The target is an HTH iclR-type domain-containing protein from Sphingopyxis.

Target sequence: MFDPDREKPSADYLLRAMAIMKSMDAGANLISEISYATALPVTTVIRTAAILADDRIIKATLVGSDVELSFIRRGLPLQP

Starting binder, a nanobody numbered sequentially along its chain: EVQLVESGGGLVQPGGSLRLSCAASGRTDSIQAMAWFRQAPGQEREFVAGISWNGGDTLYADSVRGRFTNSRDNSKNTLYLQMNSLRAEDTAVYYCAAGIIPYPNLWGDAELYQYWGQGTLVTVSS

Predicted structure:
Amino acid sequence: MFDPDREKPSADYLLRAMAIMKSMDAGANLISEISYATALPVTTVIRTAAILADDRIIKATLVGSDVELSFIRRGLPLQP
Amino acid sequence: EVQLVESGGGLVQPGGSLRLSCAASGRTDSIQAMAWFRQAPGQEREFVAGISWNGGDTLYADSVRGRFTNSRDNSKNTLYLQMNSLRAEDTAVYYCAAGIIPYPNLWGDAELYQYWGQGTLVTVSS
Repeated sequence: MFDPDREKPSADYLLRAMAIMKSMDAGANLISEISYATALPVTTVIRTAAILADDRIIKATLVGSDVELSFIRRGLPLQP
Repeated sequence: EVQLVESGGGLVQPGGSLRLSCAASGRTDSIQAMAWFRQAPGQEREFVAGISWNGGDTLYADSVRGRFTNSRDNSKNTLYLQMNSLRAEDTAVYYCAAGIIPYPNLWGDAELYQYWGQGTLVTVSS
């Protein structure tokens, strides 16, 4: 059973999360595109994305038959 | 921070029917799929039925196809499992699960679901 209240992320999780977020910055935002761009299995992308979403780093939105990951703009003050 | 609460379990005779409910609350905006799993004593959890959060796509395990129907009430964030023609082999604790799984062929992988209910017991016995 997946536990979203995990302790501090492992080095393996951090590397996967960074790869996913880098691919998103490069324009690969659908789970299928991220899997292809990072060479991570789709299941690994889903599991890593679930942790990122639970930590409020990203959100997931249905787009056609896939899911788009996007960064959550955390409550940063409105600046300049 | 999504909570899932199952209800509707109970004792029923073979051939009978039950309807399970799973109410979702909290931050449901990232959920893309919900599913029912079940676990009998001494067995691993098995996939029963899945449904897309928004689209109405459904998938059923072969053992329940034609007897069980998944449905969603969009206004209540509630998943239902209508179970008809129940058999002794359907006896199990039924769990509701939710996650961000876009592809129906992966809905059967319990490790992909990030949110789980506490379970509701269904007993089918004469």

All structures and binding outcomes here come from computation, and none has been measured.

## Round 1: S30N

Ser30, in the binder's CDR1, hydrogen-bonds to the backbone of target Ala60. Suppose S30N is introduced: what happens to binding?

It is predicted to improve, and this variant becomes the parent sequence, the best design so far and the base for further substitutions. Asn30 keeps the hydrogen bond and also rests against target Lys59. The longer side chain probably helps by adding contact while remaining polar.

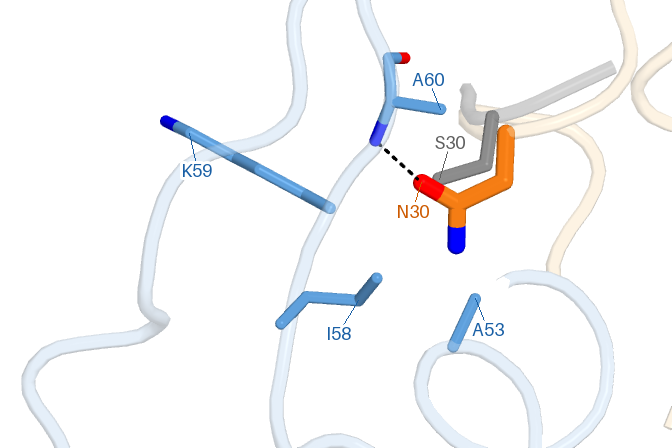
S30N near target Ala53, Ile58, Lys59 and Ala60, with the old side chain in gray, the new one in orange and target residues in blue. Only one of the repeated predictions is pictured each time, with dashes for its possible hydrogen bonds; a bond that most other predictions lack is treated as absent in the text.

## Round 2: I100R

Binder Ile100, in CDR3, lies against target Ala60. Does I100R send binding up, down or leave it flat?

Sharply down, by prediction, so Ile100 stays. The variant cannot be placed reliably on the target, leaving no new contacts to read. A long, charged arginine is probably a poor match for the small nonpolar surface that isoleucine covers.

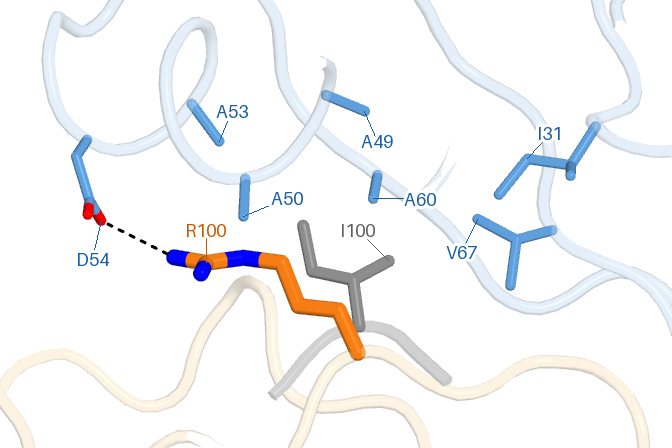
I100R amid target Ile31, Ala49, Ala50, Ala53, Asp54, Ala60 and Val67.

## Round 3: R27A, I100S, Y113W, Y115F

Binder Arg27 touches the like-charged target Arg56, Ile100 meets target Ala60, and Tyr115 hydrogen-bonds to target Asp54. Binder Tyr113 has no lasting contact. Do R27A, I100S, Y113W and Y115F together compromise binding?

Yes, predicted binding falls steeply and no dependable complex emerges. The parent sequence stands. Serine gives up nonpolar bulk and phenylalanine lacks the hydroxyl that could bond to Asp54, but the loss cannot be assigned to any one substitution.

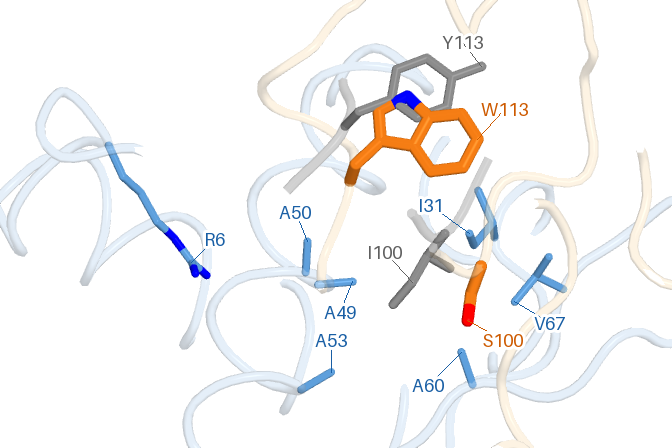
I100S and Y113W with target Arg6, Ile31, Ala49, Ala50, Ala53, Ala60 and Val67.

## Round 4: N30W, P102W, Y103I, Y113E

Binder Asn30 contacts target Lys59 and Ala60, while Tyr113 stays clear. In CDR3, Pro102 nestles among target Ile31, Ile46, Asp66 and Val67. Its neighbor Tyr103 touches target Ile31 and Val42 and hydrogen-bonds to Asp66 and the Ser32 backbone. What is the expected result of N30W, P102W, Y103I and Y113E?

Binding is likely much impaired, and the set is dropped. The model finds no convincing arrangement. Tryptophan may be too large for the proline's niche, and isoleucine cannot reproduce the tyrosine's side-chain hydrogen bonding, though neither is tested alone.

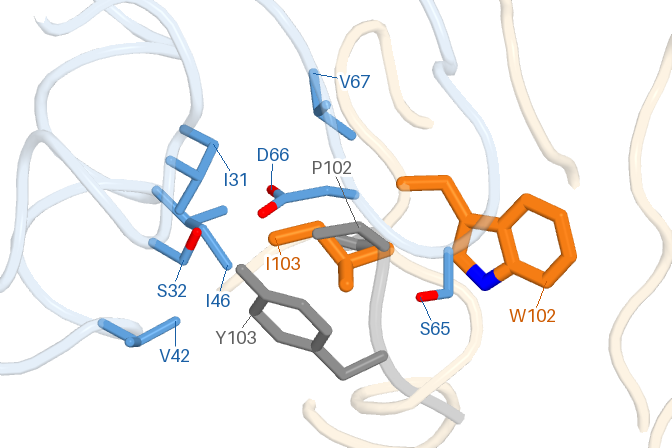
Y103I and P102W beside target Ile31, Ser32, Val42, Ile46, Ser65, Asp66 and Val67.

## Round 5: E111S

Binder Glu111, in CDR3, only grazes target Arg47. For binding, is E111S one to keep or toss?

Keep: predicted binding improves, and the parent sequence now carries Ser111. The serine hydrogen-bonds to Arg47, while binder Ile101 eases away from target Ile46. Glutamate looks like the natural partner for arginine, yet it forms no steady salt bridge here. A short, well-placed polar group seems worth more than a loosely placed charge.

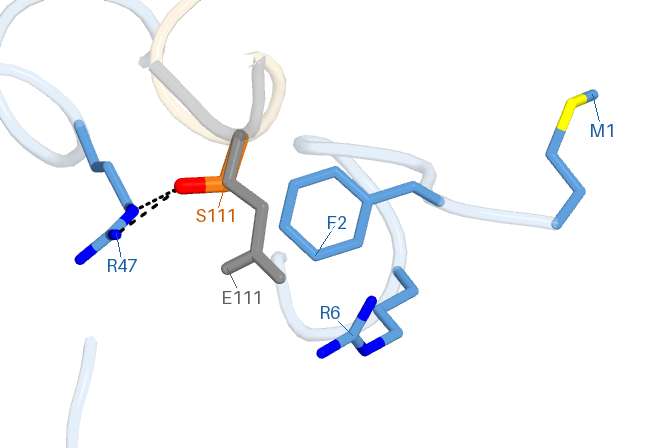
E111S with target Met1, Phe2, Arg6 and Arg47.

## Round 6: L106D, Y113F

In CDR3, binder Leu106 leans on target Thr43, and Tyr113 now brushes target Pro4. If L106D and Y113F are introduced, what happens to binding?

It probably weakens greatly, so neither is kept. The complex has no trustworthy structure. Aspartate puts a charge where leucine supplied a nonpolar contact, a plausible cause, although the lost hydroxyl at 113 may contribute.

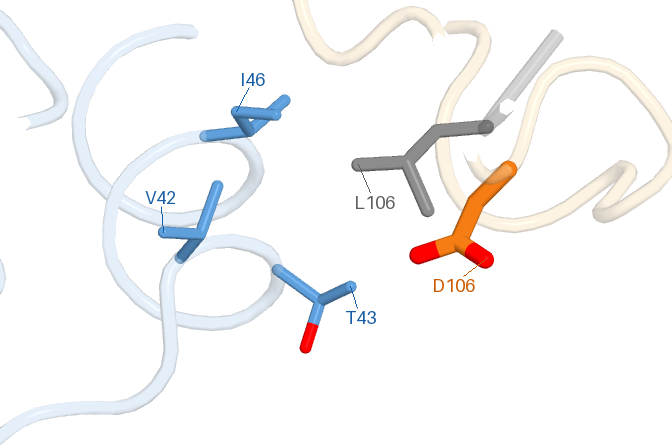
L106D, laid onto the earlier design's pose, near target Val42, Thr43 and Ile46.

## Round 7: Y103L, L106I, L112I, Y113N

Binder Tyr103 contacts target Ile31, Ser32, Val42 and Asp66, Leu106 meets Thr43, and Tyr113 skims Pro4. Binder Leu112 lies along a target helix at Thr43, Ile46 and Arg47. With Y103L, L106I, L112I and Y113N, is binding up, down or flat?

Far down in the prediction, with no settled binding position, and the parent sequence is unchanged. Three of these substitutions keep a hydrophobic side chain, so shape may matter: leucine lacks a ring, and isoleucine branches closer to the backbone than leucine. Their separate effects are unknown.

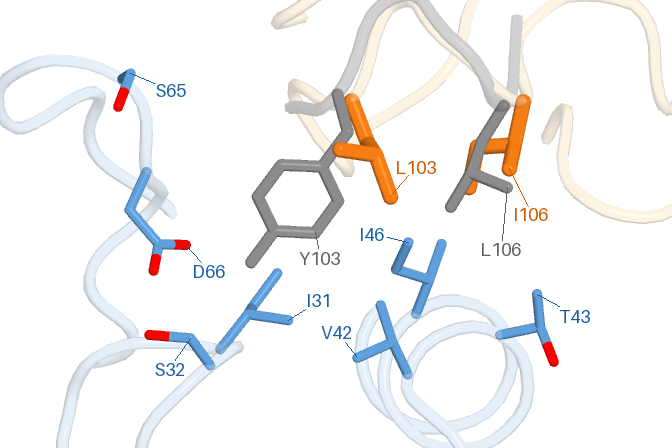
Y103L and L106I, overlaid on the earlier design's pose, with target Ile31, Ser32, Val42, Thr43, Ile46, Ser65 and Asp66.

## Round 8: Y113H

Binder Tyr113 has only its faint contact with target Pro4. Does Y113H compromise binding?

Yes, it is predicted to weaken binding, so tyrosine stays. His113 makes no steady contact, and binder Ile100 gains one with target Ala49. These small shifts do not explain the loss. Tyrosine might instead support the shape of CDR3.

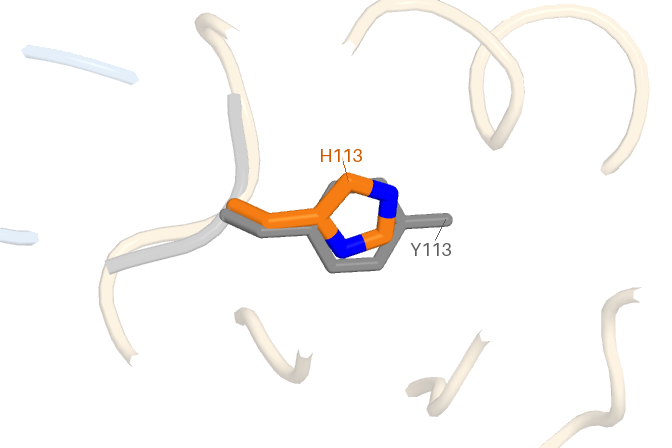
Y113H, with no target residue close enough to be drawn.

## Round 9: I101N

Binder Ile101, in CDR3, is at the edge of contact with target Ile46. What outcome is expected for I101N?

Binding is likely comparable, and the parent sequence keeps Ile101. Asn101 and binder Tyr103 both come to rest on Ile46, and binder Ile100 reaches target Ala49. However, binder Pro102 loses target Ile31 and Ile46. The gains and losses appear to cancel.

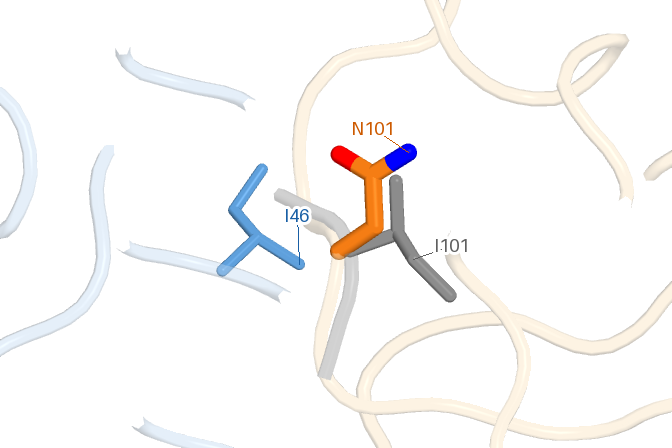
I101N beside target Ile46.

## Round 10: I100Q, D109R, L112F, Y113L

Binder Ile100 touches target Ala60, and Leu112 covers Thr43, Ile46 and Arg47. Binder Asp109 and Tyr113 lightly brush target Arg47 and Pro4, respectively. Keep or toss the set of I100Q, D109R, L112F and Y113L?

Toss: predicted binding is far worse, and no reliable interface forms. Glutamine makes a nonpolar contact polar, arginine brings a like charge near Arg47, and phenylalanine may crowd the helix. Any of these, or the loss of Tyr113, could contribute.

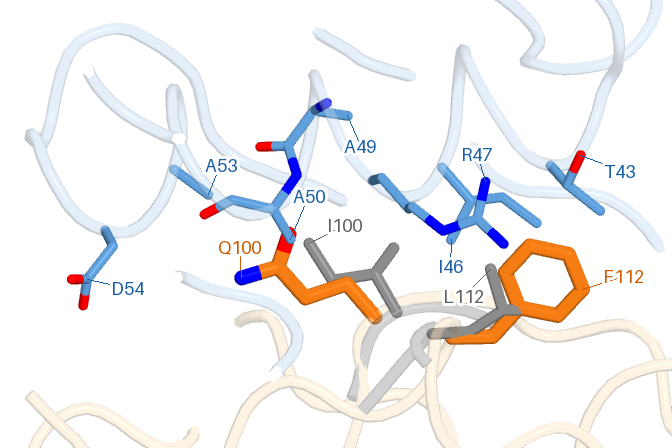
L112F and I100Q, placed on the earlier design's pose, with target Thr43, Ile46, Arg47, Ala49, Ala50, Ala53 and Asp54.

## Round 11: N54L, Y103H, L106V, Y113R

Binder Asn54, in CDR2, grazes target Leu62, as Tyr113 does Pro4. Binder Tyr103 still contacts target Ile31, Ser32, Val42 and Asp66, and Leu106 touches Thr43. Suppose N54L, Y103H, L106V and Y113R are made: how does binding respond?

It probably weakens a great deal, and all four are discarded. The model cannot position this variant with confidence. Histidine and valine are both smaller than the residues they replace and may fall short of the target, but no single cause is isolated.

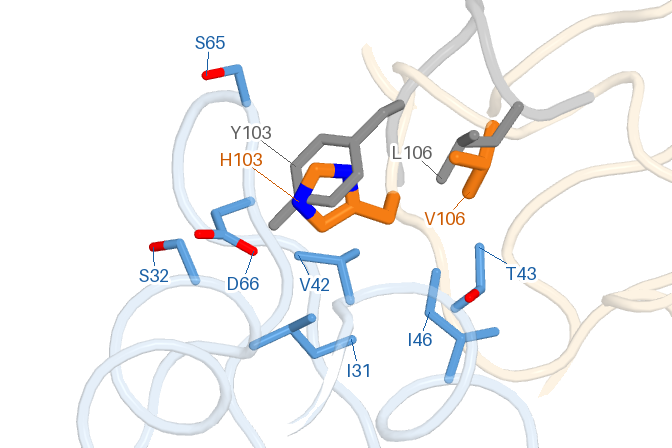
Y103H and L106V, laid onto the earlier design's pose, near target Ile31, Ser32, Val42, Thr43, Ile46, Ser65 and Asp66.

## Round 12: L112D

Binder Leu112 spans target Thr43, Ile46 and Arg47. Up, down or flat: what does L112D do to binding?

Predicted binding goes far down, with no credible complex, so Leu112 remains. Although aspartate might seem suited to Arg47, leucine probably serves by covering Ile46 and the nonpolar parts of its neighbors. A short, charged side chain would lose that cover and be costly to bury.

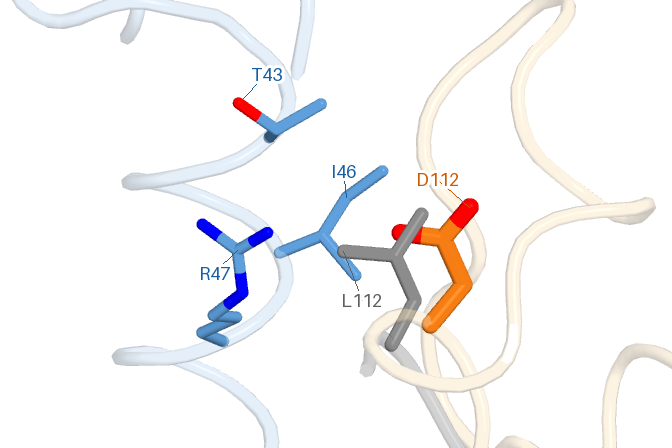
L112D, overlaid on the earlier design's pose, with target Thr43, Ile46 and Arg47.

## Round 13: Q32T, Q114L

Binder Gln32, in CDR1, hydrogen-bonds to the backbone of target Ala60 and touches Leu62 and Val67. Binder Gln114, in CDR3, rests on target Ala50 and hydrogen-bonds to its backbone. Do Q32T and Q114L compromise binding?

No, they are a predicted improvement, and both enter the parent sequence. Thr32 fits against Ala60, Leu62 and Val67, while Leu114 reaches target Phe2, Pro4, Ala50 and Asp54. Elsewhere, binder Asn30 regains target Lys59, Ile100 picks up Ala49, and Tyr103 trades Ile31 and Val42 for Ser65. Better nonpolar packing seems to outweigh the lost hydrogen bonds, though the credit belongs to the pair.

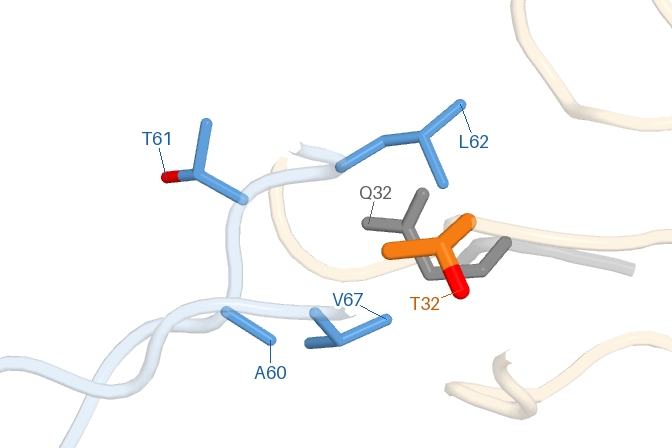
Q32T beside target Ala60, Thr61, Leu62 and Val67.

## Round 14: D57R, I100E, I101F, S111L

Binder Asp57, in CDR2, makes no lasting contact. Binder Ile100 now covers target Ala49, Ala50 and Ala60, Ile101 touches Ile46, and Ser111 hydrogen-bonds to Arg47. What is the expected outcome of D57R, I100E, I101F and S111L?

Binding is likely severely impaired, with no well-defined complex, and the parent sequence holds. Glutamate would put a charge against the alanines, and leucine removes the serine hydroxyl beside Arg47. Both are plausible causes that this round cannot separate from the other substitutions.

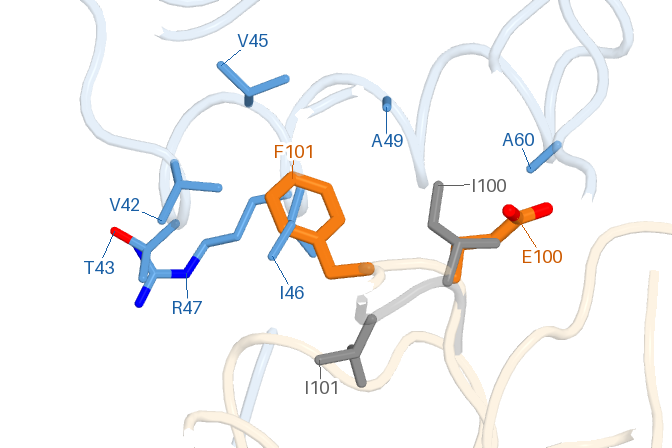
I100E and I101F, placed on the earlier design's pose, with target Val42, Thr43, Val45, Ile46, Arg47, Ala49 and Ala60.

## Round 15: R27D

Binder Arg27, in CDR1, sits against target Arg56, positive beside positive. For binding, keep or toss R27D?

Either would do, as predicted binding is about the same, and the parent sequence retains Arg27. Asp27 does form a salt bridge with Arg56. The pair may be exposed to water, which would blunt both attraction and repulsion.

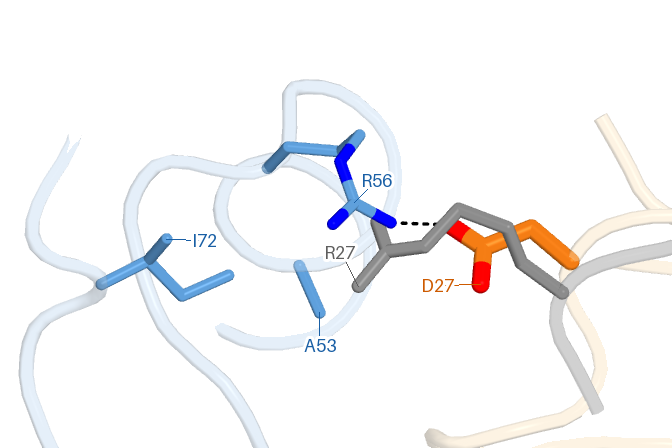
R27D near target Ala53, Arg56 and Ile72.

## Round 16: I31V, G56D, I101V, Y103F

Binder Ile31 in CDR1 and Gly56 in CDR2 have no steady contacts, while Ile101 touches target Ile46. Binder Tyr103 lies against target Ser65 and Asp66, with a backbone-to-backbone hydrogen bond to Ser65 and another hydrogen bond to Asp66. If I31V, G56D, I101V and Y103F are introduced, what happens to binding?

It likely improves, and all four join the parent sequence. Phe103 keeps the packing and the backbone bond but loses the bond to Asp66. Binder Val31, Asp56 and Val101 make no steady contacts, and Ile100 exchanges target Ala49 and Ala50 for Val67. The contacts do not explain the gain, but they suggest that the hydroxyl at 103 is dispensable in this setting.

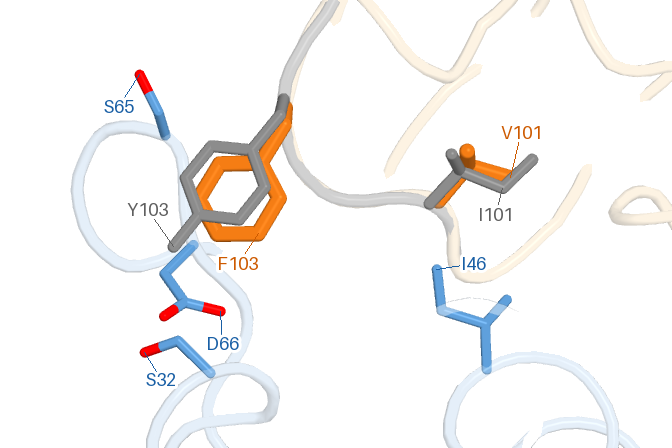
Y103F and I101V with target Ser32, Ile46, Ser65 and Asp66.

## Round 17: D29R

Binder Asp29, in CDR1, scarcely reaches target Ala60. Is binding up, down or flat with D29R?

Flat, by prediction, so Asp29 stays. Arg29 makes the same faint contact, and the position is probably too peripheral for its charge to matter.

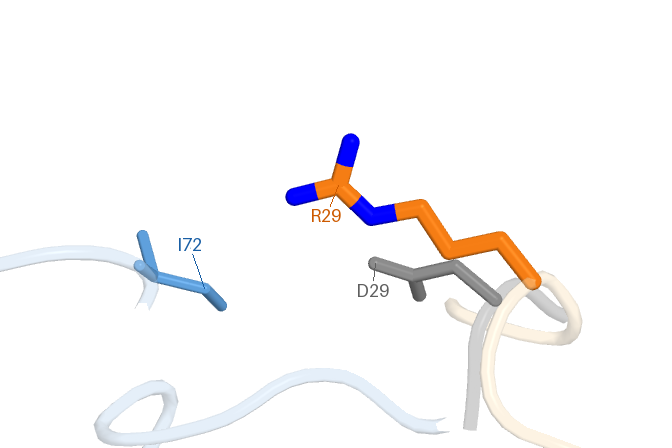
D29R with target Ile72.

## What this target wants from a binder

The best design comes from round 16 and carries S30N, I31V, Q32T, G56D, I101V, Y103F, E111S and Q114L. It is predicted to bind far better than the starting nanobody, with a confidently modelled interface.

Final sequence: EVQLVESGGGLVQPGGSLRLSCAASGRTDNVTAMAWFRQAPGQEREFVAGISWNGDDTLYADSVRGRFTNSRDNSKNTLYLQMNSLRAEDTAVYYCAAGIVPFPNLWGDASLYLYWGQGTLVTVSS

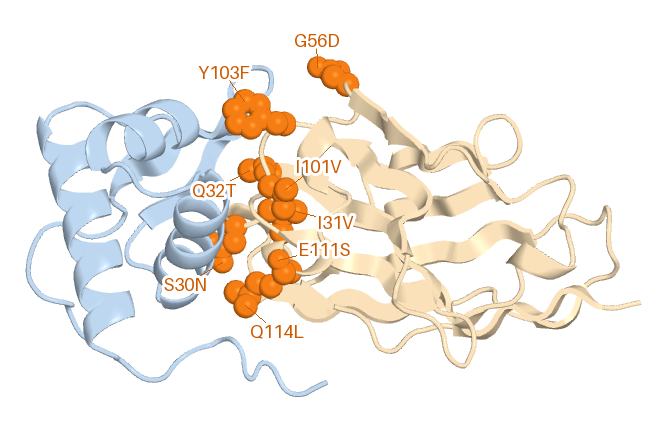
The whole final complex, with the target in pale blue, the binder in pale orange and side chains that differ from the start as orange spheres.

The predictions favor a largely nonpolar interface carried by CDR3. Binder Ile100 covers target Ala60 and Val67, Pro102 fits among Ile31, Ile46, Asp66 and Val67, and Leu112 lies along Thr43, Ile46 and Arg47. At binder position 103, phenylalanine or tyrosine suits the surface at target Ser65 and Asp66. Binder Thr32 against target Ala60, Leu62 and Val67 and Leu114 against Ala50 and Asp54 are favored as a pair.

Polar groups are favored where they fit closely. Binder Ser111 hydrogen-bonds to target Arg47, and Tyr115 to Asp54. Asparagine is preferred over serine at binder position 30, where it finally rests on target Ala53.

The clearest things to avoid are arginine at binder position 100 and aspartate at 112, each of which causes a large predicted loss on its own. Tyr113 is also worth retaining despite its sparse contact. Replacements of Pro102 and Leu106 fare badly, though only in combination with other substitutions. Reversing the charge at binder position 27 or 29 brings no predicted benefit, even when it creates a salt bridge.